Scientist: The target is pancreatic alpha-amylase from Endopterygota, possibly a single domain of it: MIRFRNVCWGTPMVNWWSNGNNKIAFGRGNCGFVAFNNEGQQDMLEVLQTGLPGGVYCDVISGDKVGNACTGKSIQVLADGRASININRDAEDGVIAIHLESRL

The starting nanobody is: DVQLVESGGGLVQAGGSLGLSCAASGTDISYNPMGWYRQAPGKQREMVATSIDEKRTLYADSAKGRFTISRDNAKNTVYLQMNSLKPEDTAVYYCNYLDLDGDDGIERYWGQGTQVTVSS

Here is the predicted structure of the unmutated complex.
Amino acid sequence: MIRFRNVCWGTPMVNWWSNGNNKIAFGRGNCGFVAFNNEGQQDMLEVLQTGLPGGVYCDVISGDKVGNACTGKSIQVLADGRASININRDAEDGVIAIHLESRL
Amino acid sequence: DVQLVESGGGLVQAGGSLGLSCAASGTDISYNPMGWYRQAPGKQREMVATSIDEKRTLYADSAKGRFTISRDNAKNTVYLQMNSLKPEDTAVYYCNYLDLDGDDGIERYWGQGTQVTVSS
């Protein structure tokens, strides 16, 4: 069955970024963005292109969007699509993920 | 429904090798990250290896050079070959799938875990 609301289905990876080691990030079309930090000795703190419209997004790894608030981390995406991405070196998951439906 | 079925865990002597597999159903893994975490008793769960797509992988420092993750999109399965095993690799290993295309947005799935025990 085709799911009409899942606009990212089958969308290829875009906006790939890597520090050349164990920090990476990428987008899915213009509707989703994921970042990974698997470096146990270095925090990830990077300004990255998400490809998303400007707004405040709830990280769906650390929480959910509930009403007009995030129960976990929130990430501000600038009008040009860039966002400051922060993942501590000792974070349990080492991942953040946002998409259009987690925008406030 | 997305389901993950792990296999290949067991008891192995130090220096030995073990292969894990995780077969997914209810989803097409081809474009989504899928990999392995582990949790030893009394420790926080940690990422071991992740297949991002057919070309790109991440490895924890403790796994580099010893473990190899691979992906077979035709079989909808991810594998972890573990070589030169050490007692400190003893843990429950969990398959993880990050579904970027889920009905409610991004969804994260876990397997039930498979025990790996490395005897000295």
């Amino acid at each position: 069955m085709i799911r009409f609301r899942n606009v990212c289905w089958g969308t290829p990876m875009v906006n790939w970024w890597s520090n050349g080691n164990n920090k990476i990030a990428f987008g899915r079309g213009n509707c989703g963005f994921v970042a990974f930090n698997n470096e146990g000795q270095q925090d990830m703190l990077e300004v990255l292109q998400t490809g998303l419209p400007g707004g405040v997004y709830c990280d769906v790894i650390s929480g959910d969007k509930v009403g007009n608030a995030c129960t976990g981390k929130s990430i501000q995406v600038l009008a040009d699509g860039r966002a400051s991405i922060n993942i501590n070196r000792d974070a349990e998951d080492g991942v953040i993920a946002i998409h259009l439906e987690s925008r406030l | 429904d997305v389901q993950l079925v792990e296999s290949g865990g067991g008891l192995v002597q130090a220096g030995g090798s073990l292969g894990l597999s995780c077969a997914a159903s209810g989803t097409d893994i081809s474009y989504n990250p899928m990999g392995w975490y582990r949790q030893a008793p009394g420790k926080q769960r940690e990422m071991v290896a992740t297949s991002i797509d057919e070309k790109r992988t991440l490895y924890a420092d403790s796994a580099k050079g010893r473990f190899t993750i691979s992906r077979d999109n035709a079989k909808n399965t991810v594998y972890l070959q573990m070589n030169s095993l050490k007692p400190e690799d003893t843990a429950v290993y969990y398959c993880n799938y990050l579904d970027l295309d889920g009905d409610d947005g991004i969804e994260r799935y876990w397997g039930q875990g498979t025990q790996v025990t490395v005897s000295s």

Colleague: All the structures and outcomes here are computed predictions, with no experimental check.

Scientist: Numbering straight along each chain, what does Leu98Glu do in the nanobody's CDR3?

Colleague: The starting design has no reliable placement on the target, so Leu98 has no known partners. Predicted affinity is lower with glutamate, and the added charge brings no settled binding mode.

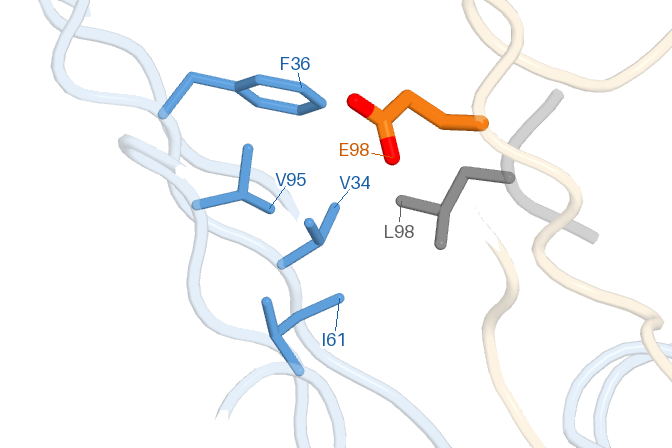
Leu98Glu with target Val34, Phe36, Ile61 and Val95, showing the old side chain in gray, the new in orange and the target's residues in blue. In every panel, a dashed line is a polar contact in that particular model; the description keeps to bonds found in a majority of the models.

Scientist: What about Leu58Asn, in CDR2?

Colleague: Leu58 has no dependable contacts either. The polar replacement is predicted to be damaging, and the nanobody's position remains uncertain.

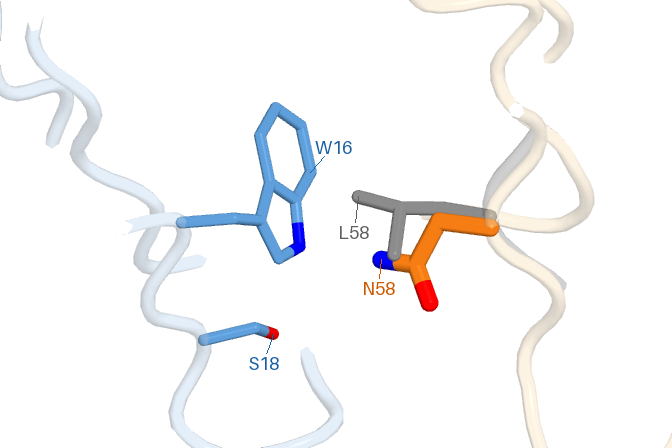
Leu58Asn with target Trp16 and Ser18, the old binder overlaid on the new pose.

Scientist: And Leu100Ser, in CDR3?

Colleague: That trades a leucine with no established partners for a small hydroxyl side chain. Predicted affinity falls, with no trustworthy interface to explain why.

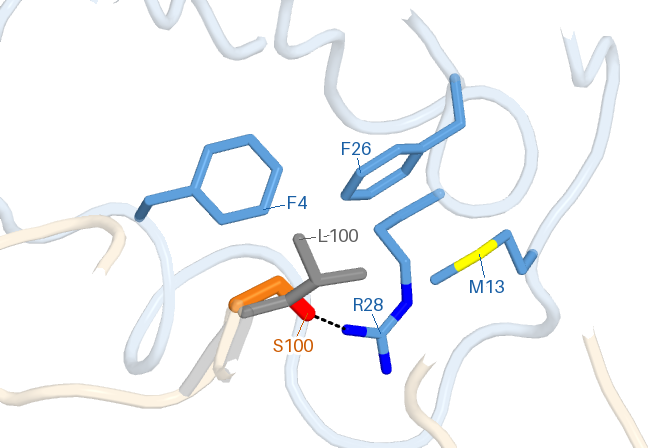
Leu100Ser with target Phe4, Met13, Phe26 and Arg28, the old binder overlaid on the new pose.

Scientist: How does Arg56Gly/Gly102Glu/Gly105Ile fare?

Colleague: It removes a CDR2 charge and gives side chains to two CDR3 glycines, all at positions without defined contacts. The combination is predicted to be damaging. The complex stays unresolved, and no single mutation can be blamed.

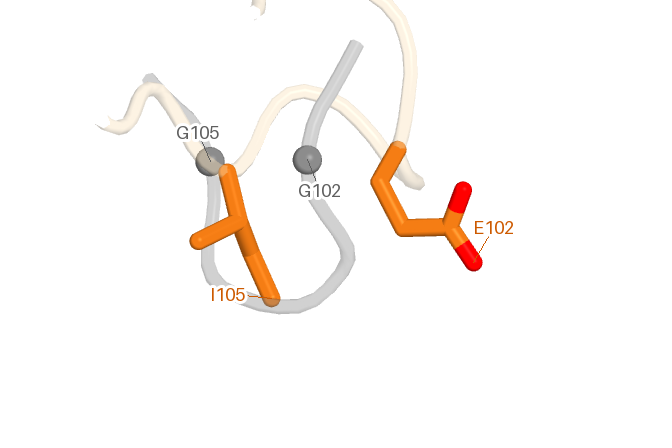
Gly102Glu and Gly105Ile, the old binder overlaid on the new pose, with no target residue close enough to draw.

Scientist: Suppose position 100 takes a positive charge, with Leu100Arg.

Colleague: Against the same unplaced leucine, arginine gives lower predicted affinity and no firm pose. As serine also falls short, this position may prefer a nonpolar side chain.

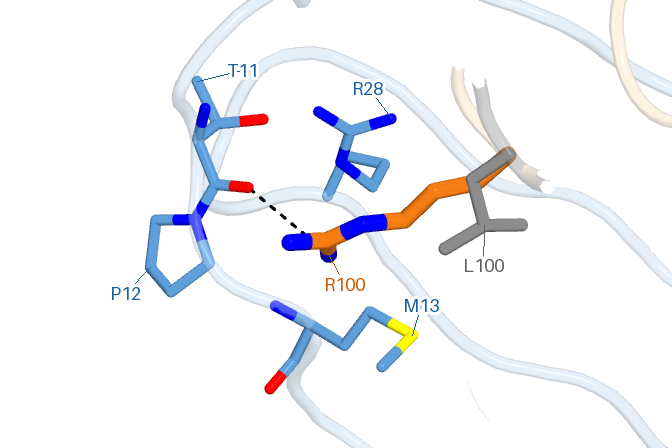
Leu100Arg with target Thr11, Pro12, Met13 and Arg28, the old binder overlaid on the new pose.

Scientist: What happens with Ile52Leu in CDR2?

Colleague: Ile52 has no assignable partners, and the swap only moves a branch along the side chain. It is predicted to be damaging, for reasons the uncertain structure cannot show.

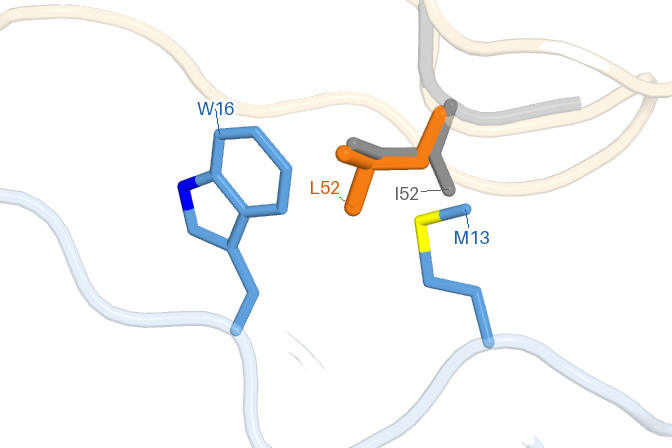
Ile52Leu with target Met13 and Trp16, the old binder overlaid on the new pose.

Scientist: And Pro33Tyr, in CDR1?

Colleague: A rigid proline, its contacts unknown, becomes a large aromatic residue. Predicted affinity is lower, and the nanobody again finds no definite site. The starting sequence remains the working design.

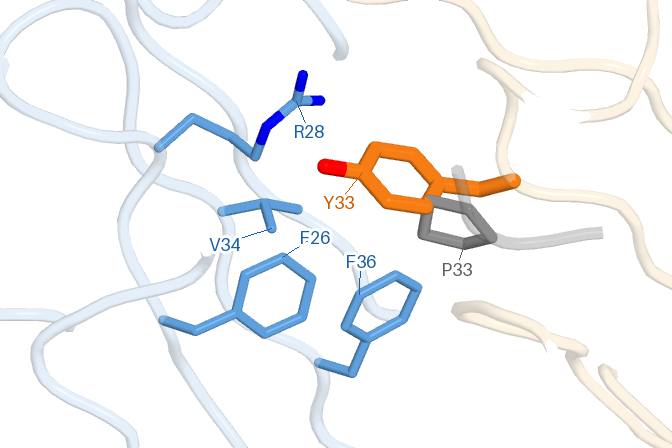
Pro33Tyr with target Phe26, Arg28, Val34 and Phe36.

Scientist: What does Tyr59Leu do in CDR2?

Colleague: Tyr59 likewise has no contacts to rely on. With leucine, predicted affinity is much higher, and this becomes the working design. The nanobody now takes a defined position, with the backbone of Leu59 hydrogen bonding to target Asn22. Tyrosine has the same backbone atoms, so that bond alone doesn't explain the gain. Perhaps leucine's shape lets this stretch settle against the target.

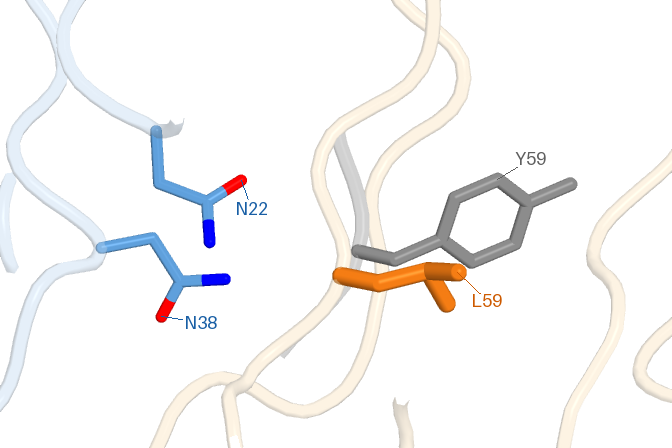
Tyr59Leu with target Asn22 and Asn38.

Scientist: From there, what about Leu58Gly/Leu100Ile/Asp103Gly?

Colleague: In the working design, Leu58 rests against target Asn22, Ile24 and Phe36, and Leu100 against target Phe26, Arg28 and Val34. Asp103 just grazes target Phe4, Arg5 and Asn6. The mutant is predicted to be severely damaging, and the defined pose disappears. Removing one leucine's side chain and reshaping the other's plausibly disrupts hydrophobic contact, though the three effects cannot be separated.

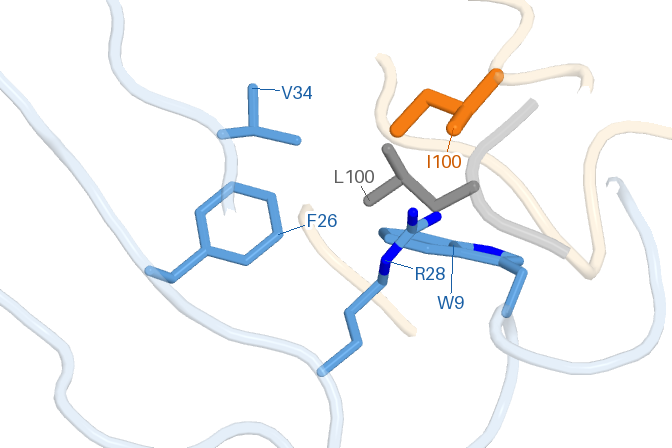
Leu100Ile with target Trp9, Phe26, Arg28 and Val34.

Scientist: How about Ile52Pro/Gly102Ile/Asp104Asn?

Colleague: Ile52 lies on a hydrophobic patch formed by target Ile24, Phe26 and Phe36. Gly102 is only marginally in contact with target Asn6, as is Asp104 with target His99 and Glu101. Predicted affinity drops sharply, and the placement becomes unreliable. Proline could spoil both the packing and the CDR2 backbone, but the CDR3 mutations may contribute too.

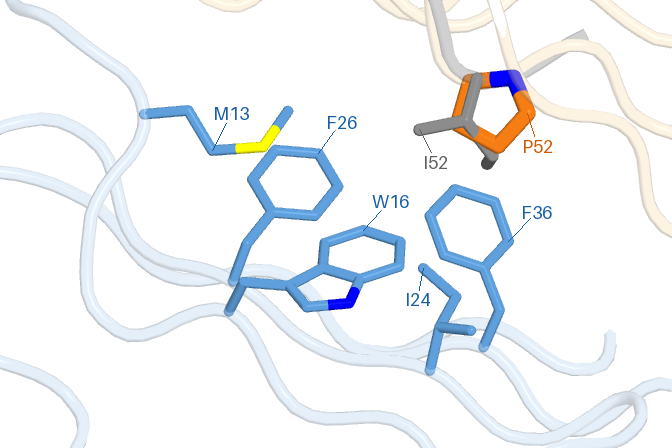
Ile52Pro with target Met13, Trp16, Ile24, Phe26 and Phe36, the mutant overlaid on the earlier pose.

Scientist: And Ile52Val/Leu59Phe/Leu98Gly?

Colleague: Ile52 covers that same patch, Leu59 makes its backbone bond to target Asn22, and Leu98 brushes target Val34, Phe36, Ile61 and Val95. Together the mutations are predicted to be highly damaging, leaving no credible pose. Two hydrophobic side chains shrink while a ring returns at position 59, and any of these could be responsible.

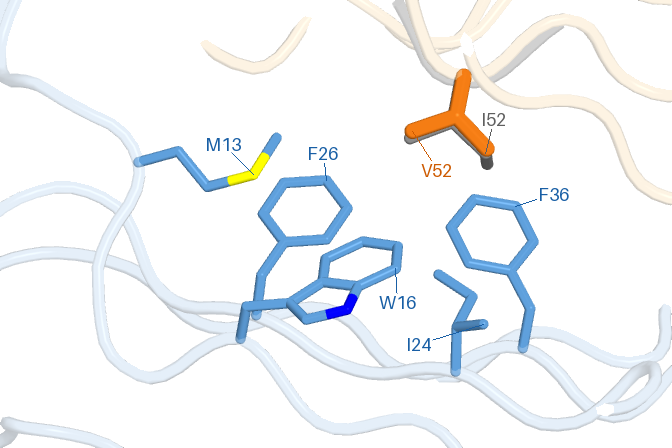
Ile52Val with target Met13, Trp16, Ile24, Phe26 and Phe36, the mutant overlaid on the earlier pose.

Scientist: What does Leu58Phe do by itself?

Colleague: It enlarges the side chain that meets target Asn22, Ile24 and Phe36. Predicted affinity is far lower, and the nanobody loses its clear placement. The ring may be too bulky or too flat for the space. Since asparagine and glycine also appear in weaker mutants, leucine's size and nonpolar character probably both matter.

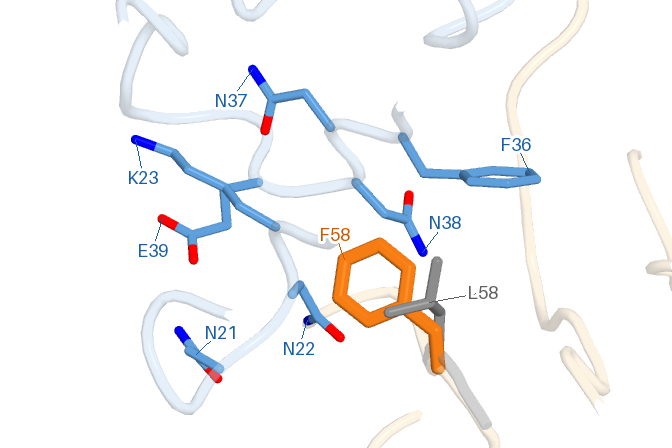
Leu58Phe with target Asn21, Asn22, Phe36 and Asn38 among others, the mutant overlaid on the earlier pose.

Scientist: And Ile106Leu, in CDR3?

Colleague: Ile106 nestles against target Val60, Ala97 and His99. Leucine is predicted to be very damaging, and no dependable binding mode survives. The two residues are the same size, so shape is the likely issue: isoleucine branches right beside the backbone, which may suit this surface and steady the loop.

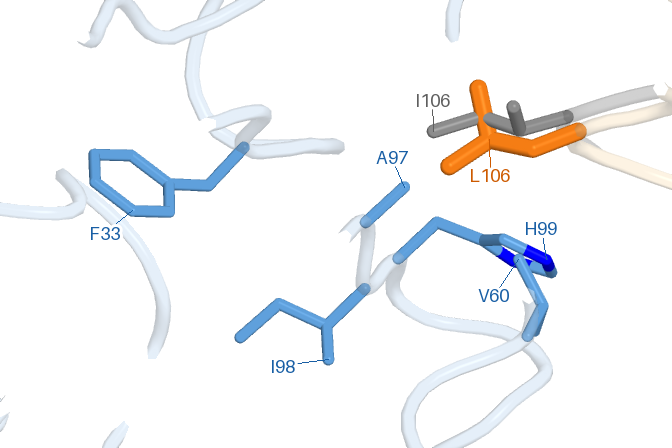
Ile106Leu with target Phe33, Val60, Ala97, Ile98 and His99.

Scientist: What comes of Asp101Val, also in CDR3?

Colleague: Asp101 leans on target Trp9 and forms a salt bridge with target Arg28. Valine is predicted to be strongly advantageous and joins Leu59 in the working design.

The salt bridge goes, but Val101 sits against target Cys8, Trp9 and Arg28, and its backbone hydrogen bonds to target Arg5. Elsewhere in the loop, Gly102 and Asp103 form backbone-to-backbone hydrogen bonds with target Arg5 and Phe4, respectively, and the Ile106 backbone bonds to target His99. Leu100 loses its contact with target Arg28. A nonpolar side chain probably tucks in beside the tryptophan more easily than a charged one, drawing the loop close enough to pair backbones.

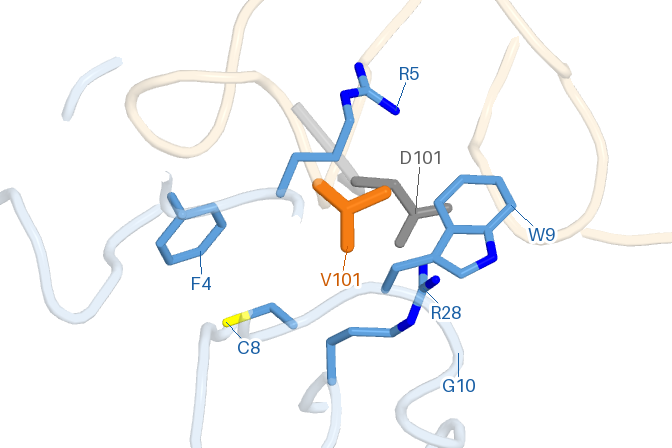
Asp101Val with target Phe4, Arg5, Cys8, Trp9 and Arg28.

Scientist: What about Tyr31Gly/Asp103Glu/Asp104Tyr on top of that?

Colleague: Tyr31, in CDR1, only skims target Arg28. Asp103 lies against target Arg3, forms salt bridges with it and Arg5, and keeps its backbone bond to Phe4. Asp104 also pairs with target Arg3. Predicted affinity is higher, and all three mutations enter the working design.

Glu103 retains the Arg3 salt bridge and the Phe4 bond, and now lies along Arg5 without a salt bridge. Tyr104 lightly touches target Phe4, His99 and Glu101. Gly31 stays marginal, and Val101 parts from target Arg28. Removing a negative charge near target Glu101 might help, but the contacts don't clearly explain the gain, and no one mutation can take the credit.

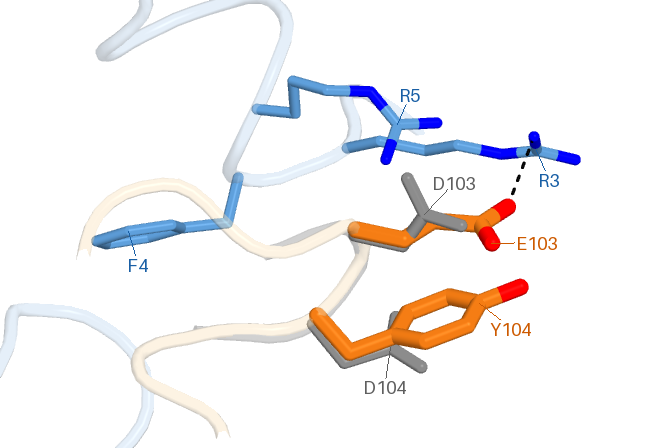
Asp103Glu and Asp104Tyr with target Arg3, Phe4 and Arg5.

Scientist: How does Gly102Phe turn out?

Colleague: Gly102 pairs its backbone with that of target Arg5. With phenylalanine, predicted affinity is much lower. Phe102 makes no lasting contact, Val101 leaves target Cys8, and Glu103 loses both its packing and its salt bridge with target Arg3. A new hydrogen bond from binder Asn32 to target Arg28 doesn't compensate. The loop probably needs glycine's small size or backbone freedom, which is consistent with the earlier mutants carrying glutamate or isoleucine here.

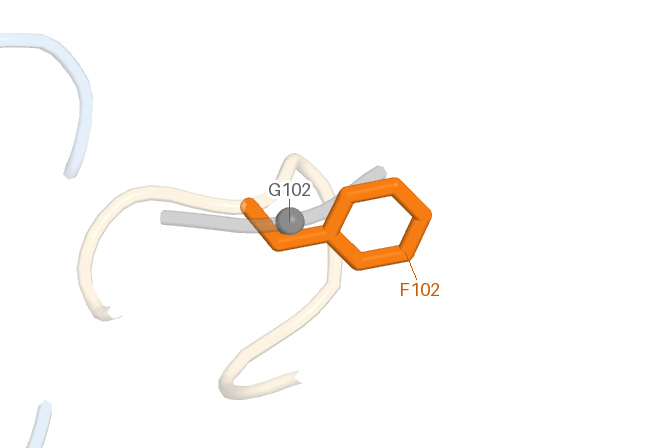
Gly102Phe, with no target residue close enough to draw.

Scientist: And Leu59Ile/Leu98Phe/Ile106Ser?

Colleague: Leu59 bonds to target Asn22, and Leu98 is at the fringe of target Val34, Phe36, Ile61 and Val95. Ile106 presses against target Ala97 and His99, with a backbone bond to the histidine. This set is predicted to be heavily damaging.

Ile59 and Ser106 keep the backbone bonds, Phe98 meets target Val34, Ile61 and Ala97, and binder Asn32 bonds to target Arg28. However, Ser106 gives up the packing, binder Met47 leaves target Gly94, and binder Arg108 loses its hydrogen bond to the backbone of target Ile61. The missing isoleucine is one plausible cause, and the larger Phe98 could also be shifting the interface.

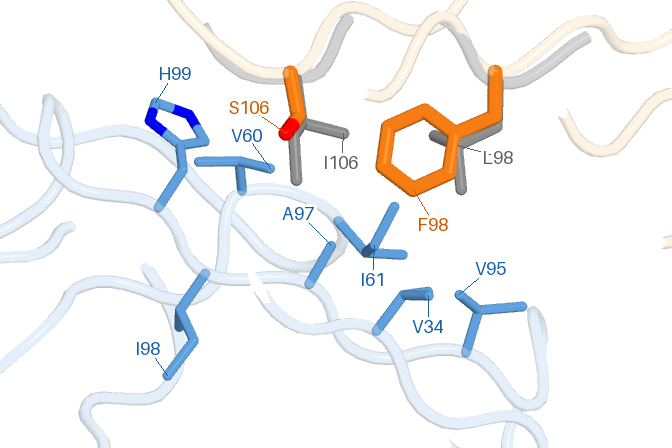
Ile106Ser and Leu98Phe with target Val34, Val60, Ile61, Ala97 and His99.

Scientist: What about Ile106Val alone?

Colleague: It trims one carbon from the side chain that meets target Ala97 and His99, keeping the branch near the backbone. Predicted affinity falls steeply. Val106 still reaches Ala97 but loses both the packing and the backbone bond with His99. Taken with the leucine result, this suggests the site needs isoleucine's length as well as its branching.

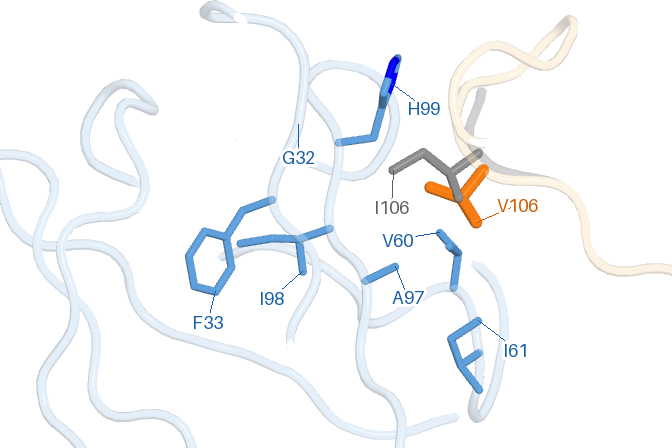
Ile106Val with target Phe33, Val60, Ile61, Ala97 and His99.

Scientist: Which design comes out best overall?

Colleague: The one carrying Tyr31Gly/Tyr59Leu/Asp101Val/Asp103Glu/Asp104Tyr. Its predicted affinity is far higher than the starting design's, and its interface is modelled with confidence.

Its sequence is: DVQLVESGGGLVQAGGSLGLSCAASGTDISGNPMGWYRQAPGKQREMVATSIDEKRTLLADSAKGRFTISRDNAKNTVYLQMNSLKPEDTAVYYCNYLDLVGEYGIERYWGQGTQVTVSS

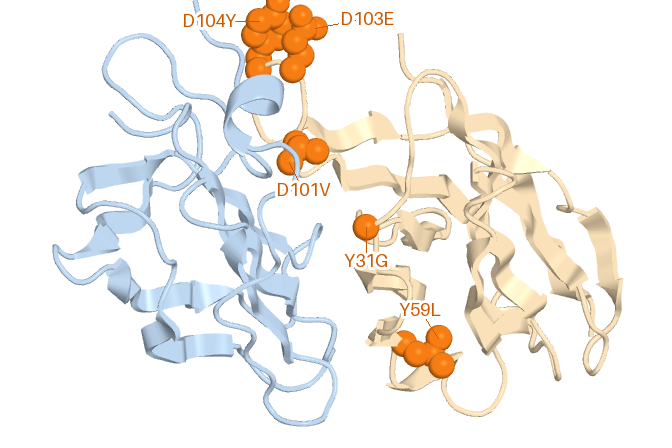
The whole final complex, with the target in pale blue, the binder in pale orange and the side chains that differ from the start as orange spheres.

Scientist: So what does this target want from a binder?

Colleague: The predictions favor closely fitted aliphatic side chains over its hydrophobic strands. Binder Ile52 and Leu58 cover target Ile24 and Phe36, Leu100 joins Ile52 on target Phe26, and Ile106 fits against target Ala97 and His99. Position 59 does best with leucine, its backbone bonding to target Asn22.

They also favor a CDR3 that can pair with the backbone of target Phe4 and Arg5. That means nonpolar Val101 beside target Cys8 and Trp9, glycine at 102, and an acidic residue at 103 facing target Arg3.

Other contacts complete the modelled interface, though no mutation tests them singly. Framework Arg45 forms salt bridges with target Glu92 and Asp93, and CDR3 Arg108 with Asp93. Framework Met47 lies against target Phe36, and CDR2 Arg56 against target Met13 and Trp16.

The predictions argue against rings at 58 and 102, a return to tyrosine at 59, and keeping aspartate at 101 for its salt bridge. They also discourage assuming that similar hydrophobic residues are interchangeable, since even leucine or valine in place of Ile106 carries a large predicted cost.